Biochemist: The target is a DUF4440 domain-containing protein from Gemmobacter.

Target sequence: MRRQAGSCLRTAAHRLRRPCPRPRRRGTSGGMNADSYTRAFATAFSTQDADSLVRLLSDDAEVVTATGQHCDGREAARLAFMAEFEGTFRSARLVSGRAKLRPVGPGAALLSQRYVLAGATGPDGTDLPRCALLLSACIIMRPDGWQALTCHITALT

Starting binder: SELEERVEEVLDVLEAKFGREFFAELDEDGGFYVYVEKDGSDDYYTFFFQPDYDIDDIIFAVKLDLQ

Predicted starting complex, target first:
Amino acid sequence: MRRQAGSCLRTAAHRLRRPCPRPRRRGTSGGMNADSYTRAFATAFSTQDADSLVRLLSDDAEVVTATGQHCDGREAARLAFMAEFEGTFRSARLVSGRAKLRPVGPGAALLSQRYVLAGATGPDGTDLPRCALLLSACIIMRPDGWQALTCHITALT
Amino acid sequence: SELEERVEEVLDVLEAKFGREFFAELDEDGGFYVYVEKDGSDDYYTFFFQPDYDIDDIIFAVKLDLQ
Repeated sequence: MRRQAGSCLRTAAHRLRRPCPRPRRRGTSGGMNADSYTRAFATAFSTQDADSLVRLLSDDAEVVTATGQHCDGREAARLAFMAEFEGTFRSARLVSGRAKLRPVGPGAALLSQRYVLAGATGPDGTDLPRCALLLSACIIMRPDGWQALTCHITALT
Repeated sequence: SELEERVEEVLDVLEAKFGREFFAELDEDGGFYVYVEKDGSDDYYTFFFQPDYDIDDIIFAVKLDLQ
């Protein structure tokens, strides 16, 4: 029956019932788009991929992790994230919430990204409750993409 | 599609939980944005989710930022 194939191919396929009216904030990301940075961060964290996570840092980045590890440099941060992903964040994920980007010049911005941390576990392997985290970073555009000079991850109460 | 159905399911849950109208846009790379108007303005609170996120995690994220 060609009718069925024709119906599928019409892509009268479901459109969202509630598409967003186009926001008026045209160009808010104007070449300094932090959305890709915060999504890459959340993805790397949620897949426990320390190598991808630290590619978002400059070589000499200063980092404070969610467990309070103060790291001087990308390699110290890599080791700290690896330890977290072998322990309390083994199955953890970040759900993106509100973000704020404040441009400070061409290719430079201050980023505040709120995440929900879910799936963290205590030392005995029990589930910890969800909590809010704030990622606070100074990001710069490099040939390889945005990198943080500073990256602080703080639990909110 | 399955993605569109999941997104509409998320919006239905959020509208029921918060009593407000929510909107969404699909992202070309596989996730989706969710929007809700800020009270008394032309601006929106904006969220970005993956379709496989647990609905309770999504609710928590929205609650945190709306309240």

Structural biologist: Every structure and binding outcome here is computed, not measured.

Biochemist: What does Glu15Gln do in the binder's first helix?

Structural biologist: Glu15 has no lasting contact with the target. The design ties with the starting binder in silico, so the mutation is not kept. Its placement is too uncertain to say what the glutamine touches.

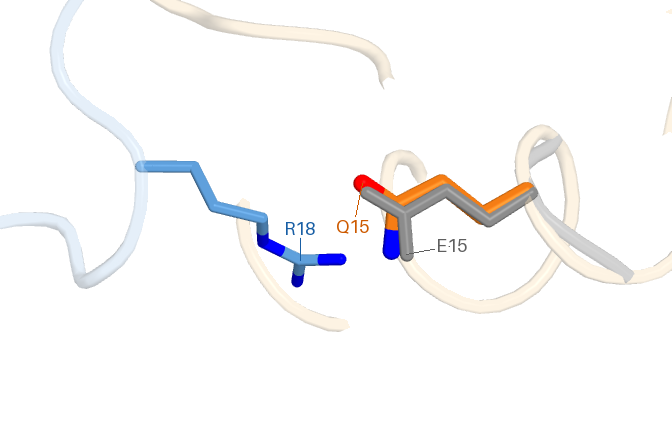
Glu15Gln overlaid on the earlier pose near target Arg18, with the old side chain gray, the new one orange and target residues blue. Here and below, any dashes link polar atoms that lie close in one sampled model; the description keeps to bonds found in a majority of the models.

Biochemist: And Phe22Val with Asp56Glu?

Structural biologist: Phe22, in a loop, makes no consistent contact, while Asp56, in the second helix, grazes target Arg130. In silico, the design matches the starting binder. Neither replacement engages further. The binder repositions, gaining a hydrogen bond to target Arg39 but losing some packing.

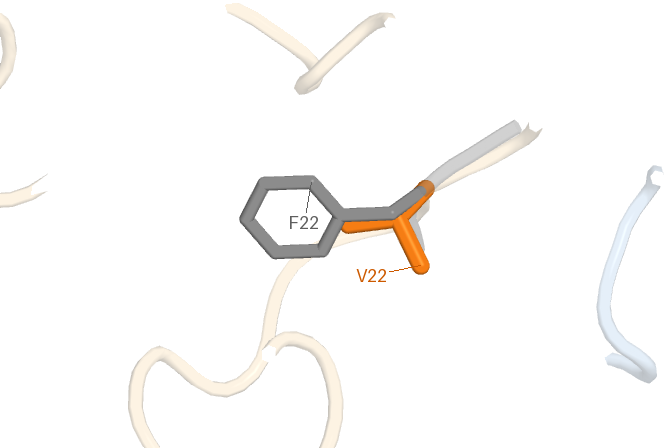
Phe22Val, with the old binder overlaid on the new pose and no target residue close enough to show.

Biochemist: What about Tyr44His, in the third strand?

Structural biologist: Tyr44 brushes target Cys20 and Pro21. The computed result is another tie. Histidine rests against Pro21, but the binder moves and loses packing with target Leu16, Gly97 and Arg98, perhaps cancelling any benefit.

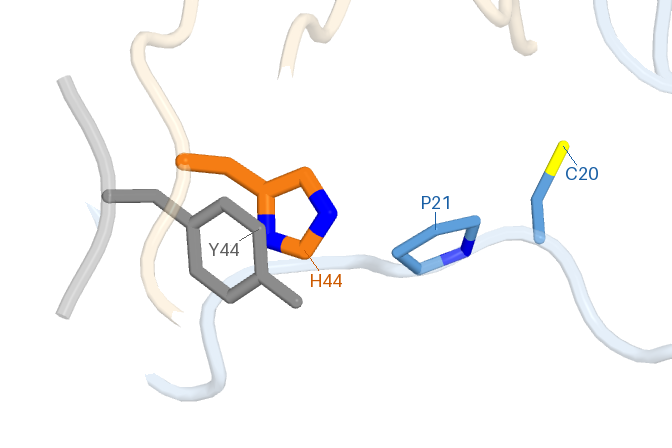
Tyr44His beside target Cys20 and Pro21.

Biochemist: How does Tyr53Asp fare?

Structural biologist: This loop tyrosine lies against target Val95 and hydrogen-bonds to the backbone of Leu94. The design outperforms the starting binder in silico and becomes the best design so far. Aspartate retains the Val95 contact without the hydrogen bond, and the binder resettles, bringing its Phe60 against target Cys131 while losing some packing elsewhere. A small acid may suit this arginine-rich target, though it forms no salt bridge.

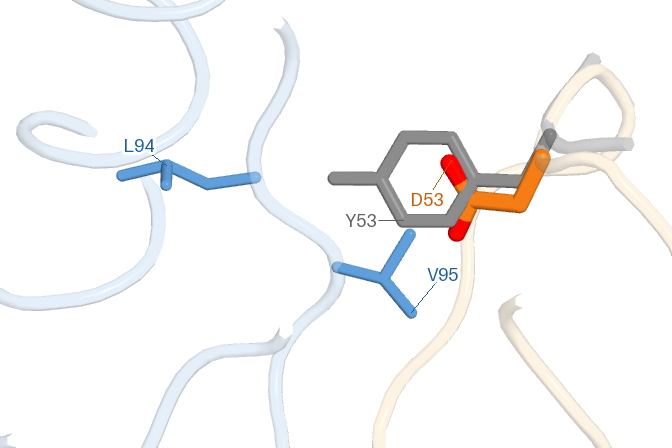
Tyr53Asp with target Leu94 and Val95.

Biochemist: Building on Asp53, what do Tyr35Phe and Phe48Val do?

Structural biologist: Tyr35, in the second strand, touches target Cys20 and Arg24, and Phe48, in the third, leans on target Arg39. The design draws level with the best design so far in silico, so both are left behind. Phe35 retains only Cys20, and the short Val48 hardly reaches the target, yet the thinner packing has no evident cost.

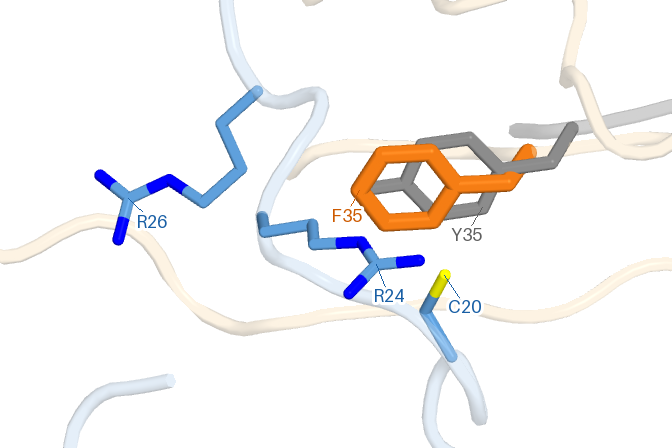
Tyr35Phe among target Cys20, Arg24 and Arg26.

Biochemist: And Glu8Lys with Asp27Glu?

Structural biologist: Glu8, in the first helix, forms salt bridges with target Arg17 and Arg18 and hydrogen-bonds to Arg17's backbone. Asp27, in the first strand, pairs with target Arg26 and Arg39. Predicted performance is unchanged. Those bonds disappear as the binder moves, and Lys8 meets target Leu9. The binder's Asp29 now pairs with Arg39, possibly compensating in part.

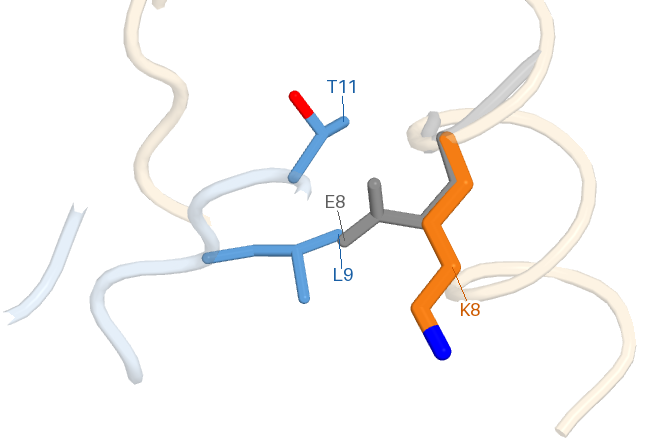
Glu8Lys near target Leu9 and Thr11, with the old binder overlaid on the new pose.

Biochemist: What happens with Phe23Tyr and Glu25Thr in the first strand?

Structural biologist: Phe23 lies along the target's loop from Arg18 to Pro21, while Glu25 skims target Leu16 and Arg26. This pair also ties in silico. The binder sits differently, and both new residues only graze target Cys20. The contacts don't explain why that costs nothing.

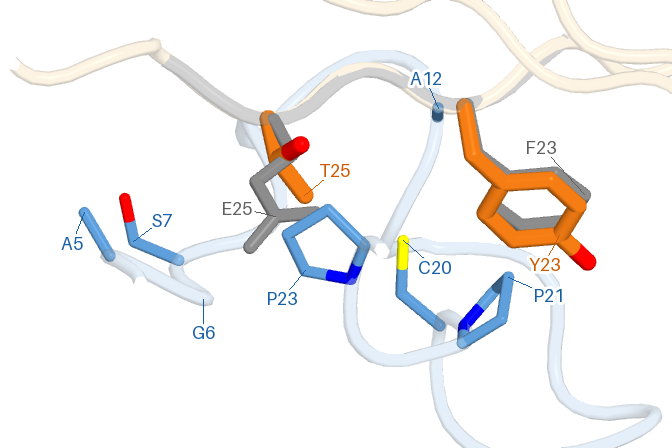
Phe23Tyr and Glu25Thr near target Cys20, Pro21 and Pro23, with the old binder overlaid on the new pose.

Biochemist: And Glu25Thr alone?

Structural biologist: It replaces the same glutamate, with its glancing contacts to target Leu16 and Arg26. The design performs on a par with the best design so far in silico. Thr25 finds no stable partner, while a repositioning brings the binder's Thr46 against target Arg26. Glu25 seems to contribute little at this stage.

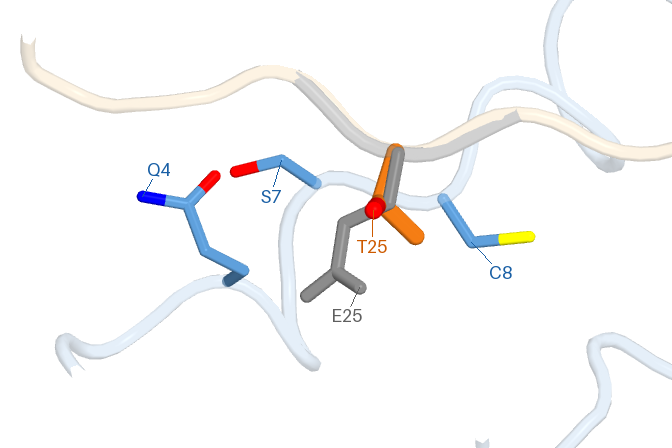
Glu25Thr near target Gln4, Ser7 and Cys8, with the old binder overlaid on the new pose.

Biochemist: What about Tyr35Gln with Phe47Tyr?

Structural biologist: Tyr35 touches target Cys20 and Arg24, and Phe47, in the third strand, covers target Gly97. In silico, this outperforms the best design so far, and both mutations carry forward. Gln35 runs along target Cys20, Pro21 and Arg22, hydrogen-bonding to Arg22's backbone, while Tyr47 stays over Gly97. The binder's Glu25, Tyr44 and Tyr45 also gain packing. A flexible amide may secure the loop in a way that neither tyrosine nor phenylalanine does, but neither mutation is isolated.

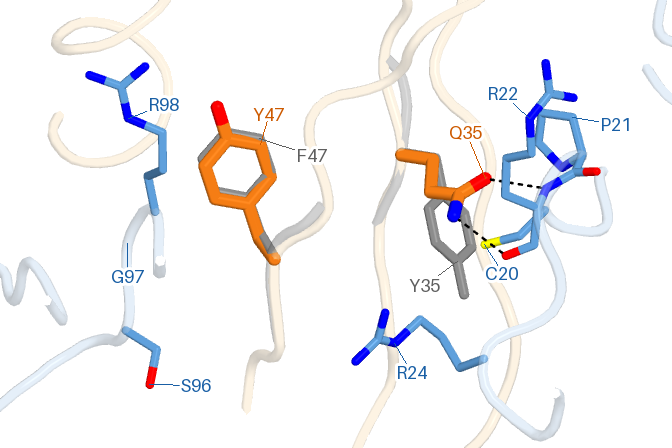
Tyr35Gln and Phe47Tyr with target Cys20 to Arg22, Arg24 and Ser96 to Arg98, the old binder overlaid on the new pose.

Biochemist: From there, what does Leu64Glu do?

Structural biologist: Leu64, in the second helix, rests against target Arg114. The prediction comes out even, so leucine stays. Glu64 forms a salt bridge with Arg114, but the binder's Asp65 loses its own, suggesting that the arginine merely changes partners.

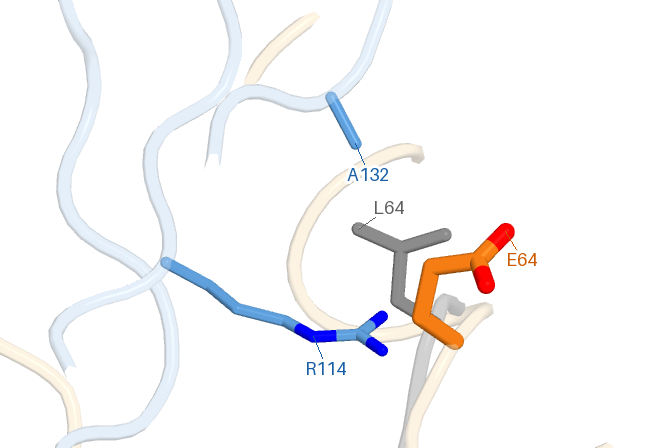
Leu64Glu beside target Arg114 and Ala132.

Biochemist: And Gln50Glu?

Structural biologist: Gln50 sits in a loop with no regular target partner. The design outperforms the best design so far in silico and takes its place. Glu50 lies against target Arg39 and forms a salt bridge with it, while the binder's Asp29 gains a backbone hydrogen bond to Arg39 and its Glu25 pairs with target Arg24. Glutamate is nearly the same shape as glutamine, so the added charge is the likely cause.

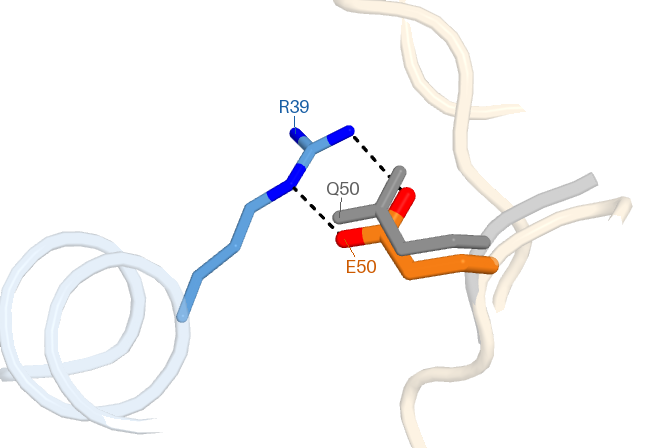
Gln50Glu with target Arg39.

Biochemist: With Glu50 in place, how do Phe23Tyr and Phe48Leu fare?

Structural biologist: Phe23 spans target Arg18 to Pro21, and Phe48 touches target Arg26 and Arg39. Together the mutations give a design that outperforms the best design so far in silico, and both are retained. Tyr23 holds the same four residues, while Leu48 sits against target Asp35 and Arg39. Leucine may fit this helix better than a bulky ring or the shorter valine. The credit cannot be divided, though, and Phe23Tyr earlier gave a tie alongside Glu25Thr.

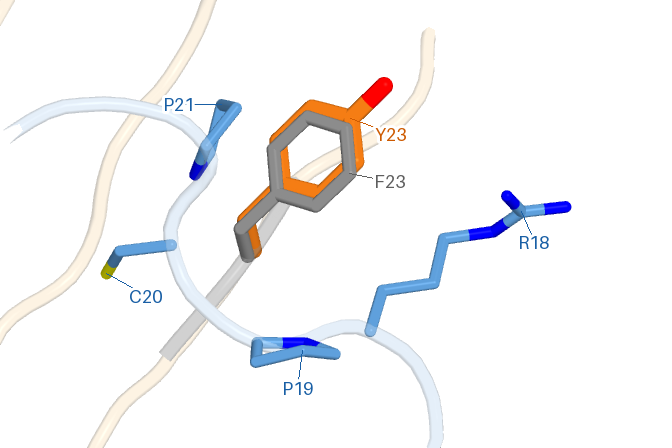
Phe23Tyr along target Arg18, Pro19, Cys20 and Pro21.

Biochemist: What does Ser1Arg do to that design?

Structural biologist: Ser1, at the binder's tip, has no persistent target contact. There is no clear difference in silico. Arginine finds no lasting partner either, probably because the position lies outside the interface.

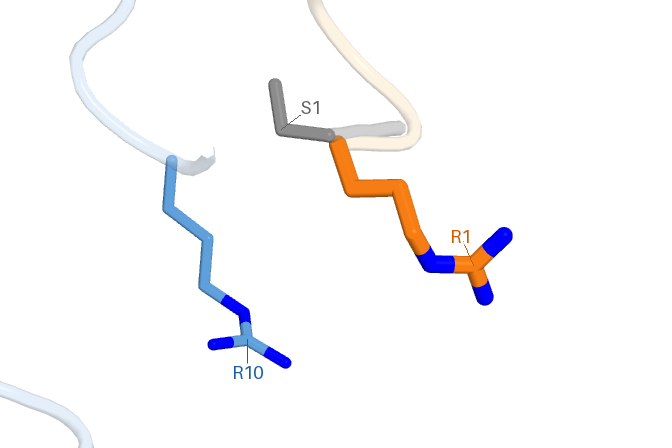
Ser1Arg near target Arg10.

Biochemist: And Asp56Glu by itself?

Structural biologist: Asp56 just brushes target Arg130. The design matches the best design so far in silico. The longer acid still only skims Arg130, so extra reach apparently offers nothing here.

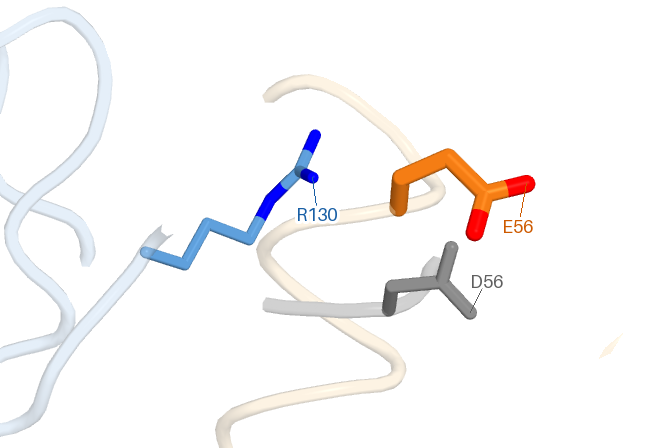
Asp56Glu beside target Arg130.

Biochemist: What about Glu8Lys with Tyr23Arg?

Structural biologist: Glu8 touches target Leu16 and grips Arg17 by a salt bridge and a backbone hydrogen bond, while Tyr23 covers target Arg18 to Pro21. The computed outcome is a draw. The binder moves, leaving Lys8 against target Arg15 and Arg23 grazing target Leu9. The binder's Asp12, Ala24 and Glu25 also lose contacts with the loop. Charge repulsion may drive the rearrangement, but the contacts don't account for the tie.

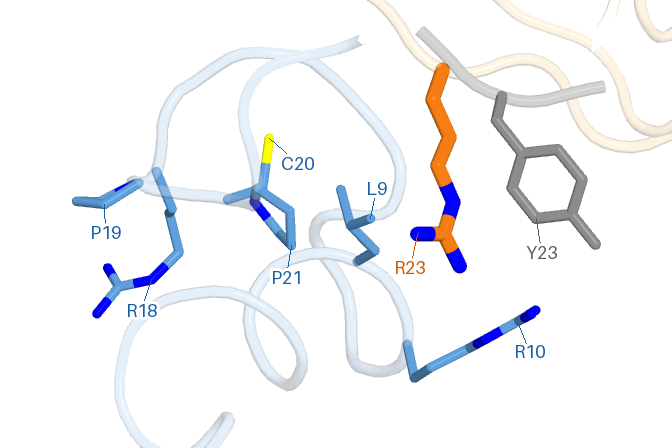
Tyr23Arg with target Leu9, Arg10 and Arg18 to Pro21.

Biochemist: How does Phe60Glu fare?

Structural biologist: Phe60, in the second helix, nestles against target Val116, Arg130 and Cys131. In silico, the design neither outperforms nor underperforms the best design so far. Glutamate retains Val116 and Arg130, without a salt bridge, and loses Cys131. Its carbon chain may substitute for part of the ring.

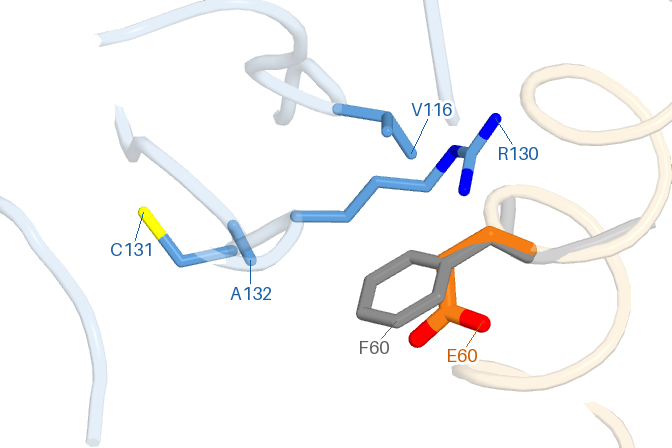
Phe60Glu among target Val116, Arg130, Cys131 and Ala132.

Biochemist: And Glu28Asp with Asp29Glu?

Structural biologist: In this loop, Glu28 has no dependable contact, and Asp29 makes a backbone hydrogen bond to target Arg39. The design ties in silico and is not kept. Asp28 stays unengaged, while Glu29 retains the hydrogen bond and adds a salt bridge. The binder's Asp27 and Glu50 already pair with Arg39, so another acid may be redundant.

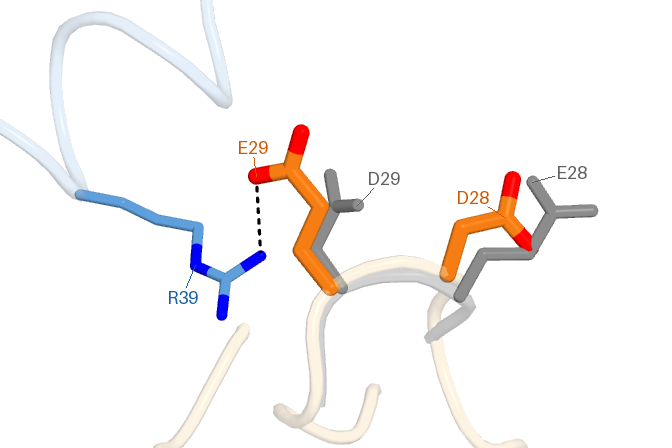
Asp29Glu and Glu28Asp with target Arg39.

Biochemist: Which design is best overall?

Structural biologist: The one combining Tyr53Asp, Tyr35Gln, Phe47Tyr, Gln50Glu, Phe23Tyr and Phe48Leu. It outperforms the starting binder by a wide margin in silico, and its interface is predicted with confidence.

Final sequence: SELEERVEEVLDVLEAKFGREFYAELDEDGGFYVQVEKDGSDDYYTYLFEPDDDIDDIIFAVKLDLQ

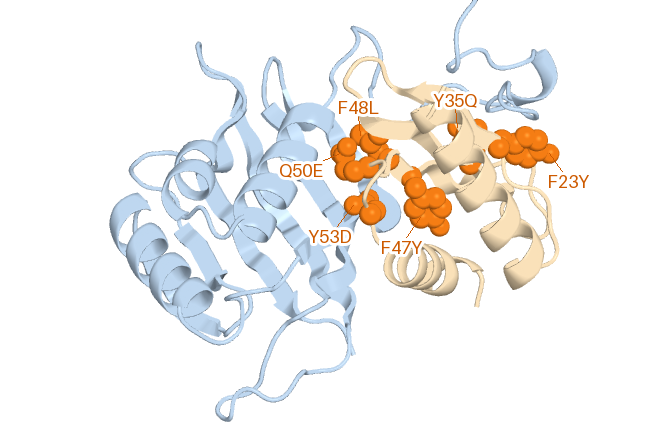
The final complex, with the target pale blue, the binder pale orange and side chains that differ from the start as orange spheres.

Biochemist: So what does this target want from a binder?

Structural biologist: The predictions favor acids placed to meet its arginines. The binder's Glu50 and Asp27 pair with target Arg39, Glu8 and Asp12 with Arg17, Asp57 with Arg93 and Arg130, and Asp65 with Arg98 and Arg114. Glu50 and the small Asp53, beside target Val95, have the clearest support, because each helps as a single mutation.

Along the target's Arg18 to Arg22 loop, the favored binder offers a ring at position 23 and a hydrogen-bonding glutamine at 35. Its Tyr47 covers target Gly97 and Arg98, and its medium-sized Leu48 meets target Asp35 and Arg39. These four arrive in pairs, so their individual worth is uncertain. The binder's Phe49 and Phe60 cover target Val95 and Val116, although position 60 tolerates glutamate.

No design clearly underperforms in silico, so what to avoid is mostly wasted effort: mutating residues that hardly reach the target, adding acids beside arginines that are already well paired, and putting positive charges at binder positions 8 and 23, which gives up modelled loop contacts for no predicted gain.